User: A tyrosine stands at one end of a helical stretch on my target, a bacterial ABM domain-containing protein, with a loop and strands alongside.

The target is: MAIVVKYDVQGMDASRYDEIIRQLAAIGQGEPDGRMYHICYGDSERLQVIDVFEDYDRLNAFGQQLLPILQRLGIEVQPEAIEVYNIIEGRAD

The starting 66-residue minibinder is: MPMSASELFDLAQQYNQEAARLFDEAKGAGGEERRRKKRLGITYISRFFDALNRGLRARRRERAAQ

Folding the sequences together gives this model.
Amino acid sequence: MAIVVKYDVQGMDASRYDEIIRQLAAIGQGEPDGRMYHICYGDSERLQVIDVFEDYDRLNAFGQQLLPILQRLGIEVQPEAIEVYNIIEGRAD
Amino acid sequence: MPMSASELFDLAQQYNQEAARLFDEAKGAGGEERRRKKRLGITYISRFFDALNRGLRARRRERAAQ
């Protein structure tokens, strides 16, 4: 069962977001196994994130990799994990 | 006595480990028991991040006091 994760992030600007992405990529987690979608949206001073994972195991495994990065950078996030009811892929040509 | 940043980070790791155990136990369970364990695992993921965030705030206070 797929899981949507909504991250409530305090004070996420573009430089903090980009640094998290850079550090994830540096440990091989730029495209983590089982994260189907990563969507970063909002103002560049107040970015928000939605992830979609294939299941709870994939969510938990990614969270373990993300934790030390958030600790080093001092970035507070509070995720809300919600079971996915349905996903419909659009056609983008 | 308020918890130190180090104690809060340790608590966060304990919650993360409990979530992992619950998801693993769910693999061996069926039906309603599997669903219940998965939902509880999500609860512990939420507790994990809450403790982590509290630890980050405590660390900022400790560093500001130096």

How should I read the results of substitutions in the binder?

Reply: Every structure and every change in binding here is a prediction, not a measurement. Each mutant is compared with the working design, the best one so far.

User: Binder Arg57 lies against target Glu76 and forms a salt bridge with it. Tell me whether Arg57Gln gains or loses affinity.

Reply: It loses predicted affinity, and no reliable bound structure emerges. Neutral glutamine cannot pair charges with Glu76, which may be why.

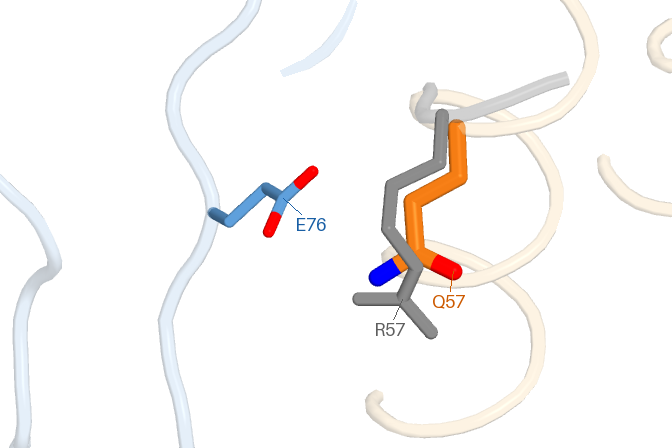
Arg57Gln beside target Glu76, with the old side chain gray, the new one orange and target residues blue. Throughout, dashed lines are the polar contacts of just the one model drawn; only those that persist from model to model count as bonds in the text.

User: Binder Leu56 rests on target Gln71, Gly74 and Glu76. Would Leu56Tyr be expected to raise or lower binding?

Reply: Lower it, most likely. The binder's placement becomes uncertain; a rigid ring may fit this loop less well than leucine.

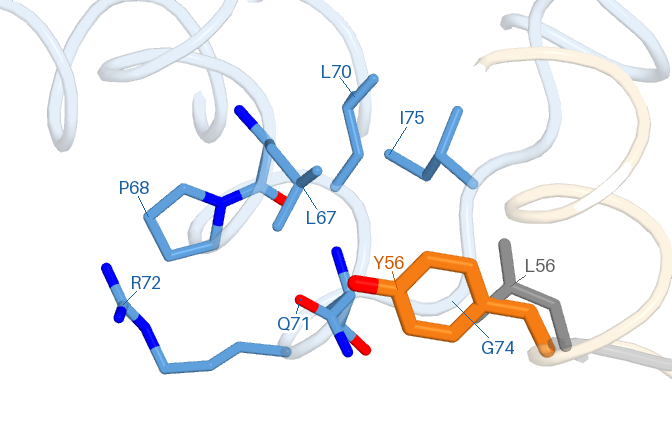
Leu56Tyr overlaid on the earlier pose, near target Gln71, Gly74 and Ile75.

User: Binder Arg59 hydrogen-bonds to the backbone of target Gln71. Describe the change in predicted affinity from Arg59Trp.

Reply: It falls, with no dependable docking. Tryptophan probably cannot offer a hydrogen bond where arginine's long, flexible chain does.

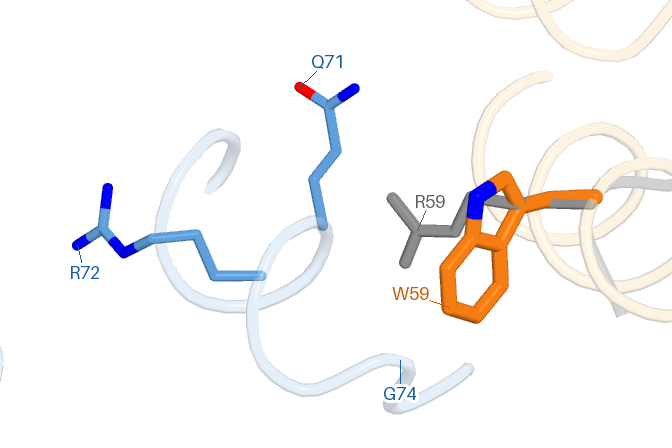
Arg59Trp overlaid on the earlier pose, near target Gln71, Arg72 and Gly74.

User: Binder Asn53 touches target Glu76 and hydrogen-bonds to the Val77 backbone. Does Asn53Asp compromise recognition?

Reply: Yes, in the prediction, which leaves the arrangement unresolved. Aspartate lacks asparagine's hydrogen-bond donor and brings negative charge near Glu76; either could hurt.

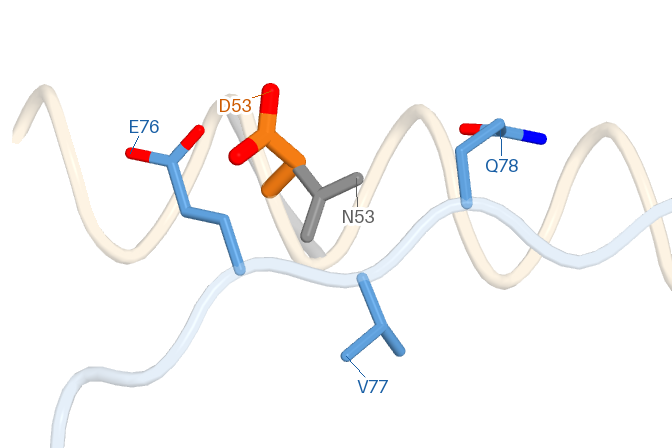
Asn53Asp overlaid on the earlier pose, near target Glu76, Val77 and Gln78.

User: Binder Lys27 forms a salt bridge with target Asp57, while binder Arg59 bonds to the Gln71 backbone. Can you tell me whether Lys27Arg/Arg59Gln improves or worsens binding?

Reply: It worsens predicted binding and gives no trustworthy complex. Position 27 keeps its charge while 59 loses charge and reach, but the two effects cannot be separated.

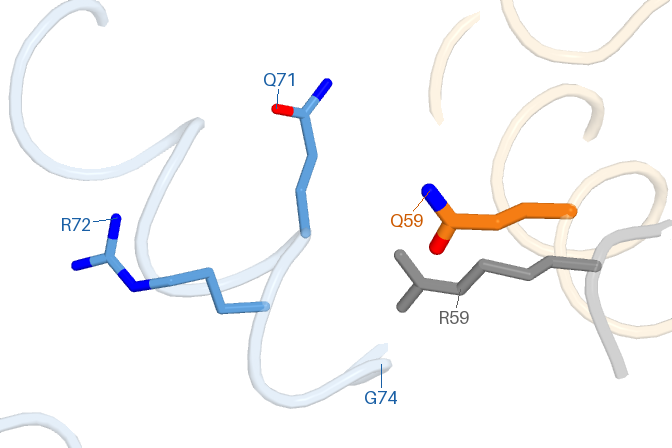
The Arg59Gln substitution near target Gln71, Arg72 and Gly74.

User: Back to binder Leu56, against the target's loop. Does Leu56Val retain less affinity than the working design?

Reply: Yes, it is predicted to retain less, and its position is unclear. Valine is shorter and less suited to helices, so greasiness alone seems insufficient.

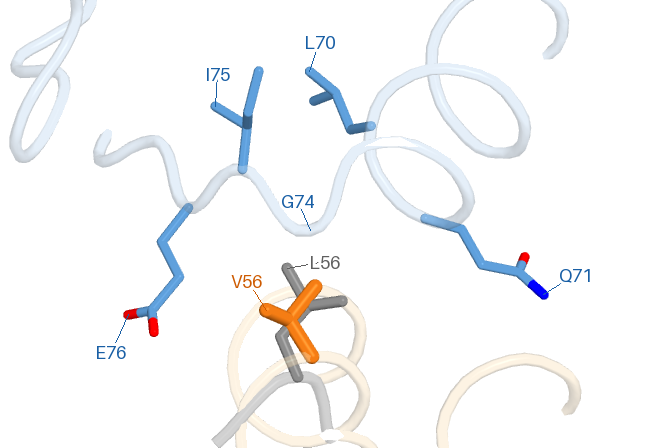
Leu56Val near target Gln71, Gly74 and Glu76.

User: Tell me whether Arg59Ser, replacing the binder's link to the target Gln71 backbone, gains or loses affinity.

Reply: It loses affinity in the model, without a convincing fit. Serine can donate a hydrogen bond but is probably too short.

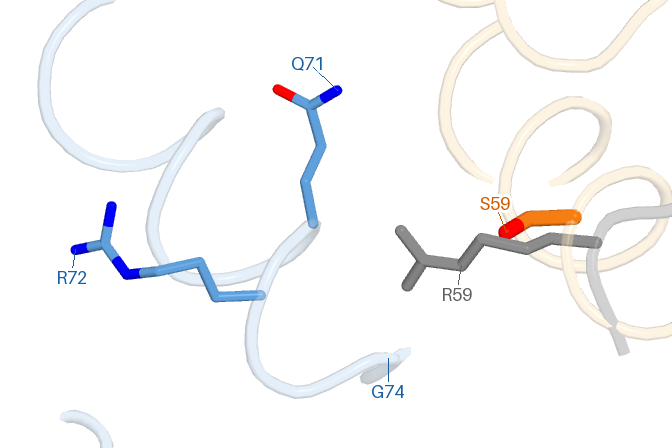
Arg59Ser near target Gln71, Arg72 and Gly74.

User: Would Arg59Met, at that same backbone contact, be expected to raise or lower binding?

Reply: Lower it, most likely, with the docking again unsettled. Methionine is flexible but has no donor. Together, these mutants suggest the position needs reach plus a donor, and perhaps positive charge. The starting sequence remains the working design.

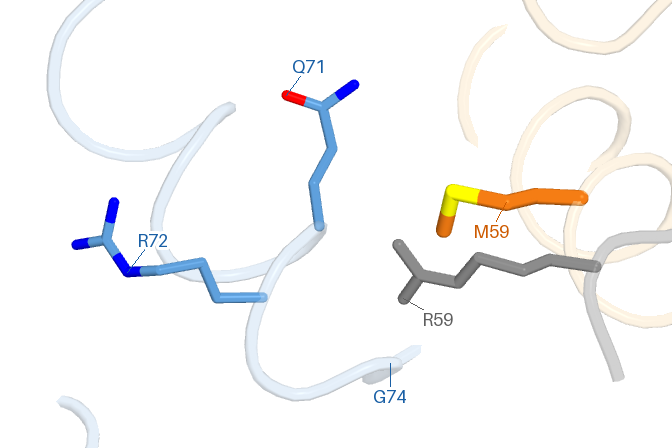
Arg59Met near target Gln71, Arg72 and Gly74.

User: Binder Phe49 sits against target Val77 and Pro79. Describe the change in predicted affinity from Phe49Tyr.

Reply: It rises sharply, and this becomes the working design. Tyrosine keeps both contacts, while binder Ile45 now meets target Asn60 and binder Phe48 meets target Gly63. The helix may seat better, though no new hydrogen bond from the hydroxyl explains so large a gain.

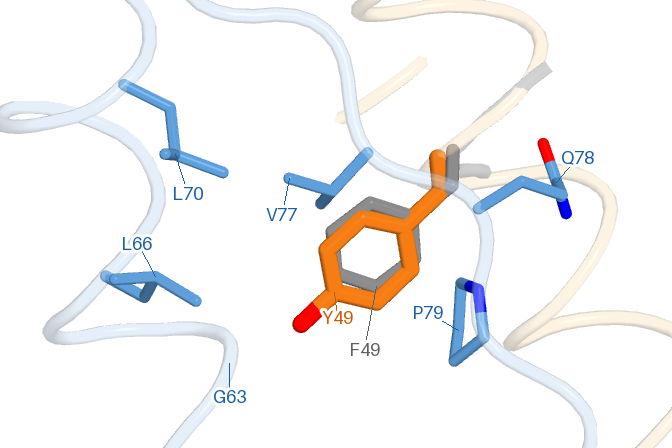
Phe49Tyr among target Leu66, Leu70, Val77 and Pro79.

User: Binder Lys27 pairs its charge with target Asp57. Does Lys27Gln compromise recognition?

Reply: Yes, predicted recognition suffers. Glutamine still hydrogen-bonds to Asp57, but that neutral bond is apparently worth less than the salt bridge.

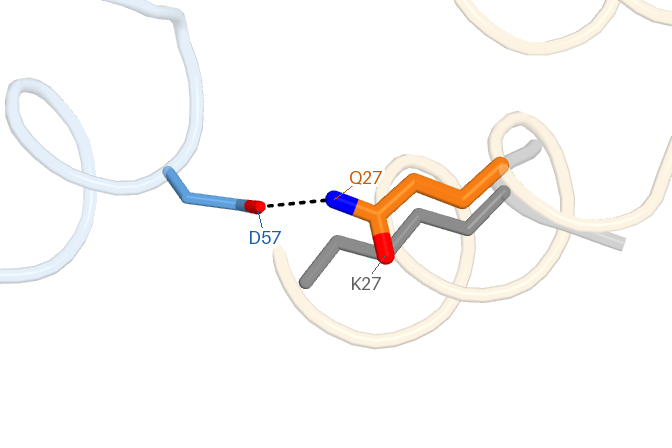
Lys27Gln beside target Asp57.

User: Binder Phe9 leans on target Gln71, and binder Ser46 hydrogen-bonds to target Gln78 through both backbone and side chain. Does Phe9Leu/Ser46Asp improve or worsen binding?

Reply: It greatly worsens predicted binding. Leu9 touches target Leu67 and Gln71, but Asp46 only grazes Gln78 and Pro79. The lost hydrogen bonds are a plausible cause, although neither substitution is tested alone.

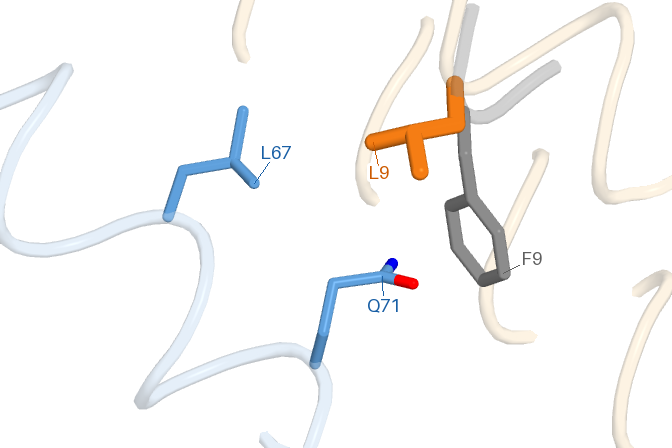
The Phe9Leu substitution near target Leu67 and Gln71.

User: Binder Tyr49 covers target Val77 and Pro79, and binder Arg57 pairs with target Glu76. Does Tyr49His/Arg57Glu retain less affinity than the working design?

Reply: Yes, far less is predicted, and no credible complex forms. A smaller, more polar ring faces a hydrophobic patch, and an acid faces Glu76. Either or both could be responsible.

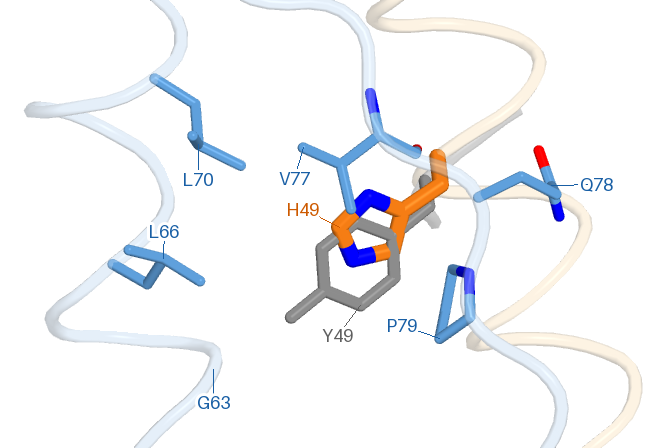
The Tyr49His substitution near target Leu66, Leu70, Val77 and Pro79.

User: Tell me whether Tyr49Lys, changing only that ring over target Val77 and Pro79, gains or loses affinity.

Reply: It loses a great deal of predicted affinity, and the binding mode is uncertain. Lysine lacks a broad, flat face, and its charge probably suits these nonpolar neighbors poorly.

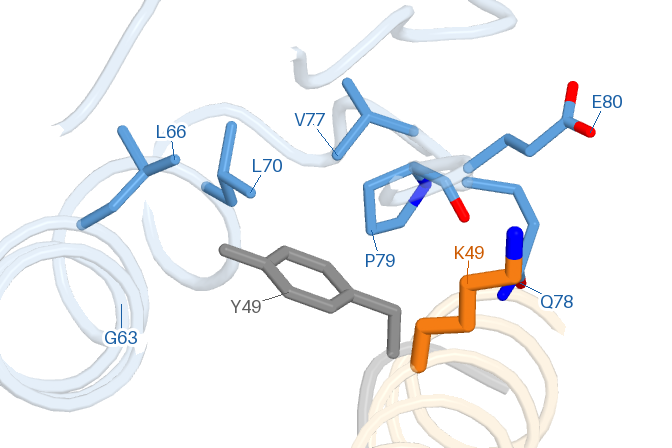
Tyr49Lys overlaid on the earlier pose, near target Leu70, Val77 and Pro79.

User: Binder Ser46 bonds to target Gln78, and binder Leu52 now contacts target Leu67 and Leu70. Would Ser46Glu/Leu52Ile be expected to raise or lower binding?

Reply: Raise it, most likely, so both join the working design. Glu46 keeps only the backbone hydrogen bond to Gln78. Ile52 keeps Leu67, while binder Tyr49 picks up Leu70. The hydrophobic packing may be rearranged favorably, but neither substitution can be credited alone.

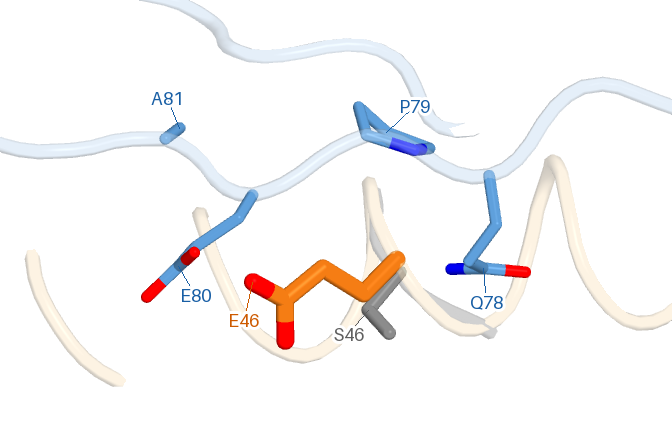
The Ser46Glu substitution beside target Gln78, Pro79, Glu80 and Ala81.

User: Binder Leu56 now lies along target Gly74, Ile75 and Glu76. Describe the change in predicted affinity from Leu56Trp.

Reply: It falls. Tryptophan trades those loop contacts for target Gln71. Binder Asn16, Ala19 and Ala20 gain contact with target Tyr56, but binder Phe9 loses Gln71, and binder Gln13 loses Gln64 and Leu67. The bulky ring seems to shift the binder; like tyrosine and valine, it apparently fits less well than leucine.

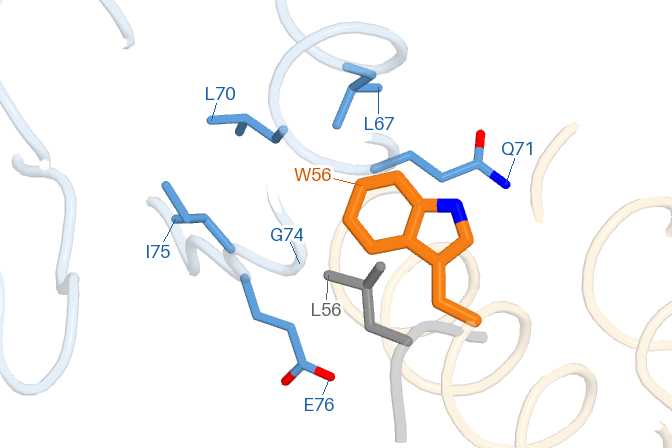
Leu56Trp near target Gln71, Gly74, Ile75 and Glu76.

User: Binder Phe48 rests on target Gly63 and Leu67. Does Phe48Gln compromise recognition?

Reply: No, predicted recognition improves, and the substitution is carried forward. Gln48 hydrogen-bonds to target Asn60. Binder Tyr49 gains Leu67, binder Glu46 bonds to the Ala81 backbone, and binder Asp50 makes a backbone hydrogen bond with Gln78. Binder Gln13 loses Leu67, and binder Ile42 loses Ala81. Swapping the ring for an amide may supply a polar partner while letting Tyr49 settle in.

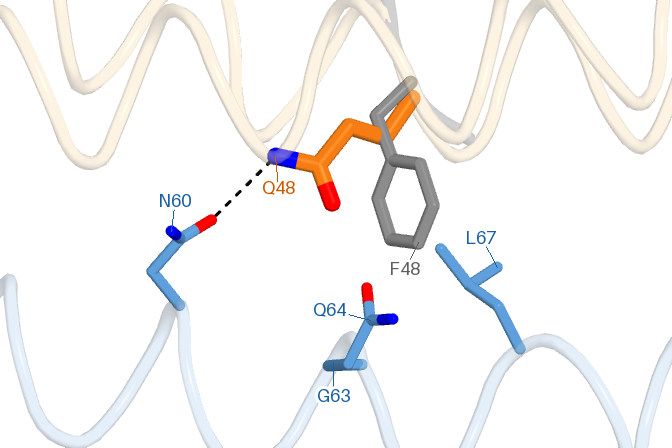
Phe48Gln near target Asn60, Gly63, Gln64 and Leu67.

User: Binder Phe23 lies against target Tyr56. Can you tell me whether Phe23His improves or worsens binding?

Reply: It worsens predicted binding. Histidine touches target Asn60 instead. Binder Lys27 loses its bridge to Asp57, and binder Asn16 loses backbone hydrogen bonds with Asn60. New contacts, from binder Arg39 to Glu83 and binder Gln48 to Gln64 and Leu67, evidently do not compensate. The nonpolar ring probably helps hold the first helix in place.

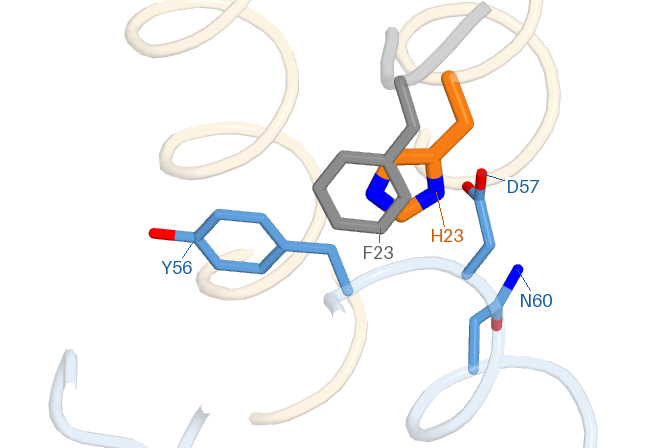
Phe23His near target Tyr56, Asp57 and Asn60.

User: Binder Phe9 touches target Gln71, and binder Glu46 engages target Gln78, Pro79 and Ala81. Does Phe9Ile/Glu46Ile retain less affinity than the working design?

Reply: Yes, it is expected to retain less. Ile9 keeps Gln71, but Ile46 merely brushes Gln78 and Pro79. Binder Asp50 loses its bond to Gln78. Binder Tyr49 exchanges Leu66 and Leu70 for target Tyr7, and binder Ile42 regains Ala81. Weaker hydrogen bonding along the strand may be the cause, though position 9 could contribute.

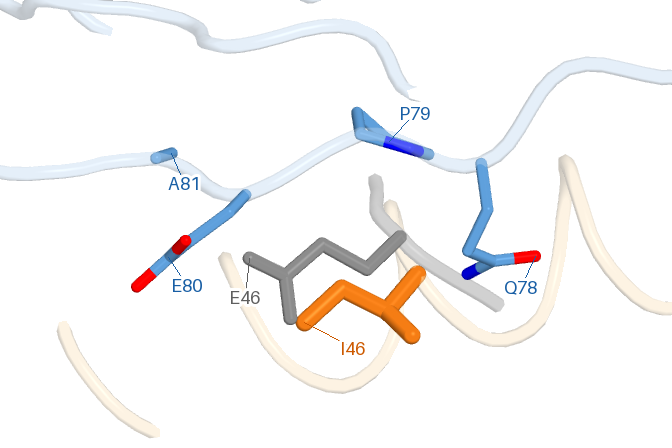
The Glu46Ile substitution beside target Gln78, Pro79, Glu80 and Ala81.

User: Which design comes out best?

Reply: The one carrying Ser46Glu/Phe48Gln/Phe49Tyr/Leu52Ile. It is predicted to bind far better than the starting design, with a confidently modelled interface.

Its sequence is: MPMSASELFDLAQQYNQEAARLFDEAKGAGGEERRRKKRLGITYIERQYDAINRGLRARRRERAAQ

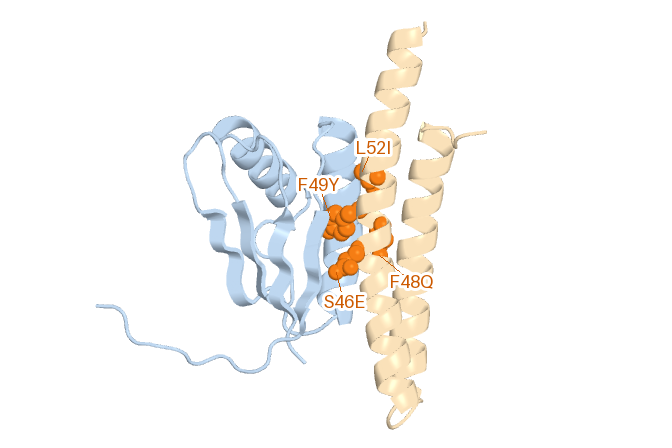
The final complex, with the target pale blue, the binder pale orange and the changed side chains as orange spheres.

User: What does this target want from a binder?

Reply: The predictions favor a hydrophobic center with polar contacts around it. On the binder's second helix, Tyr49 covers target Leu66, Leu67, Leu70, Val77 and Pro79, flanked by the aliphatic Ile45 and Ile52. Binder Leu56 suits the target's loop.

Around these, they favor binder Gln48 bonding to target Asn60, Asn53 to the Val77 backbone, and Arg59 to the Gln71 backbone. Binder Glu46 bonds along the target's strand, though its benefit is never isolated. Positive charges at binder 27 and 57 meet target Asp57 and Glu76, and binder Phe23 rests on target Tyr56.

They disfavor lysine at binder 49, large rings or valine at 56, an acid at 53, histidine at 23, neutralizing 27 or 57, and every replacement tried for Arg59. Paired mutants also cast doubt on aspartate or isoleucine at 46.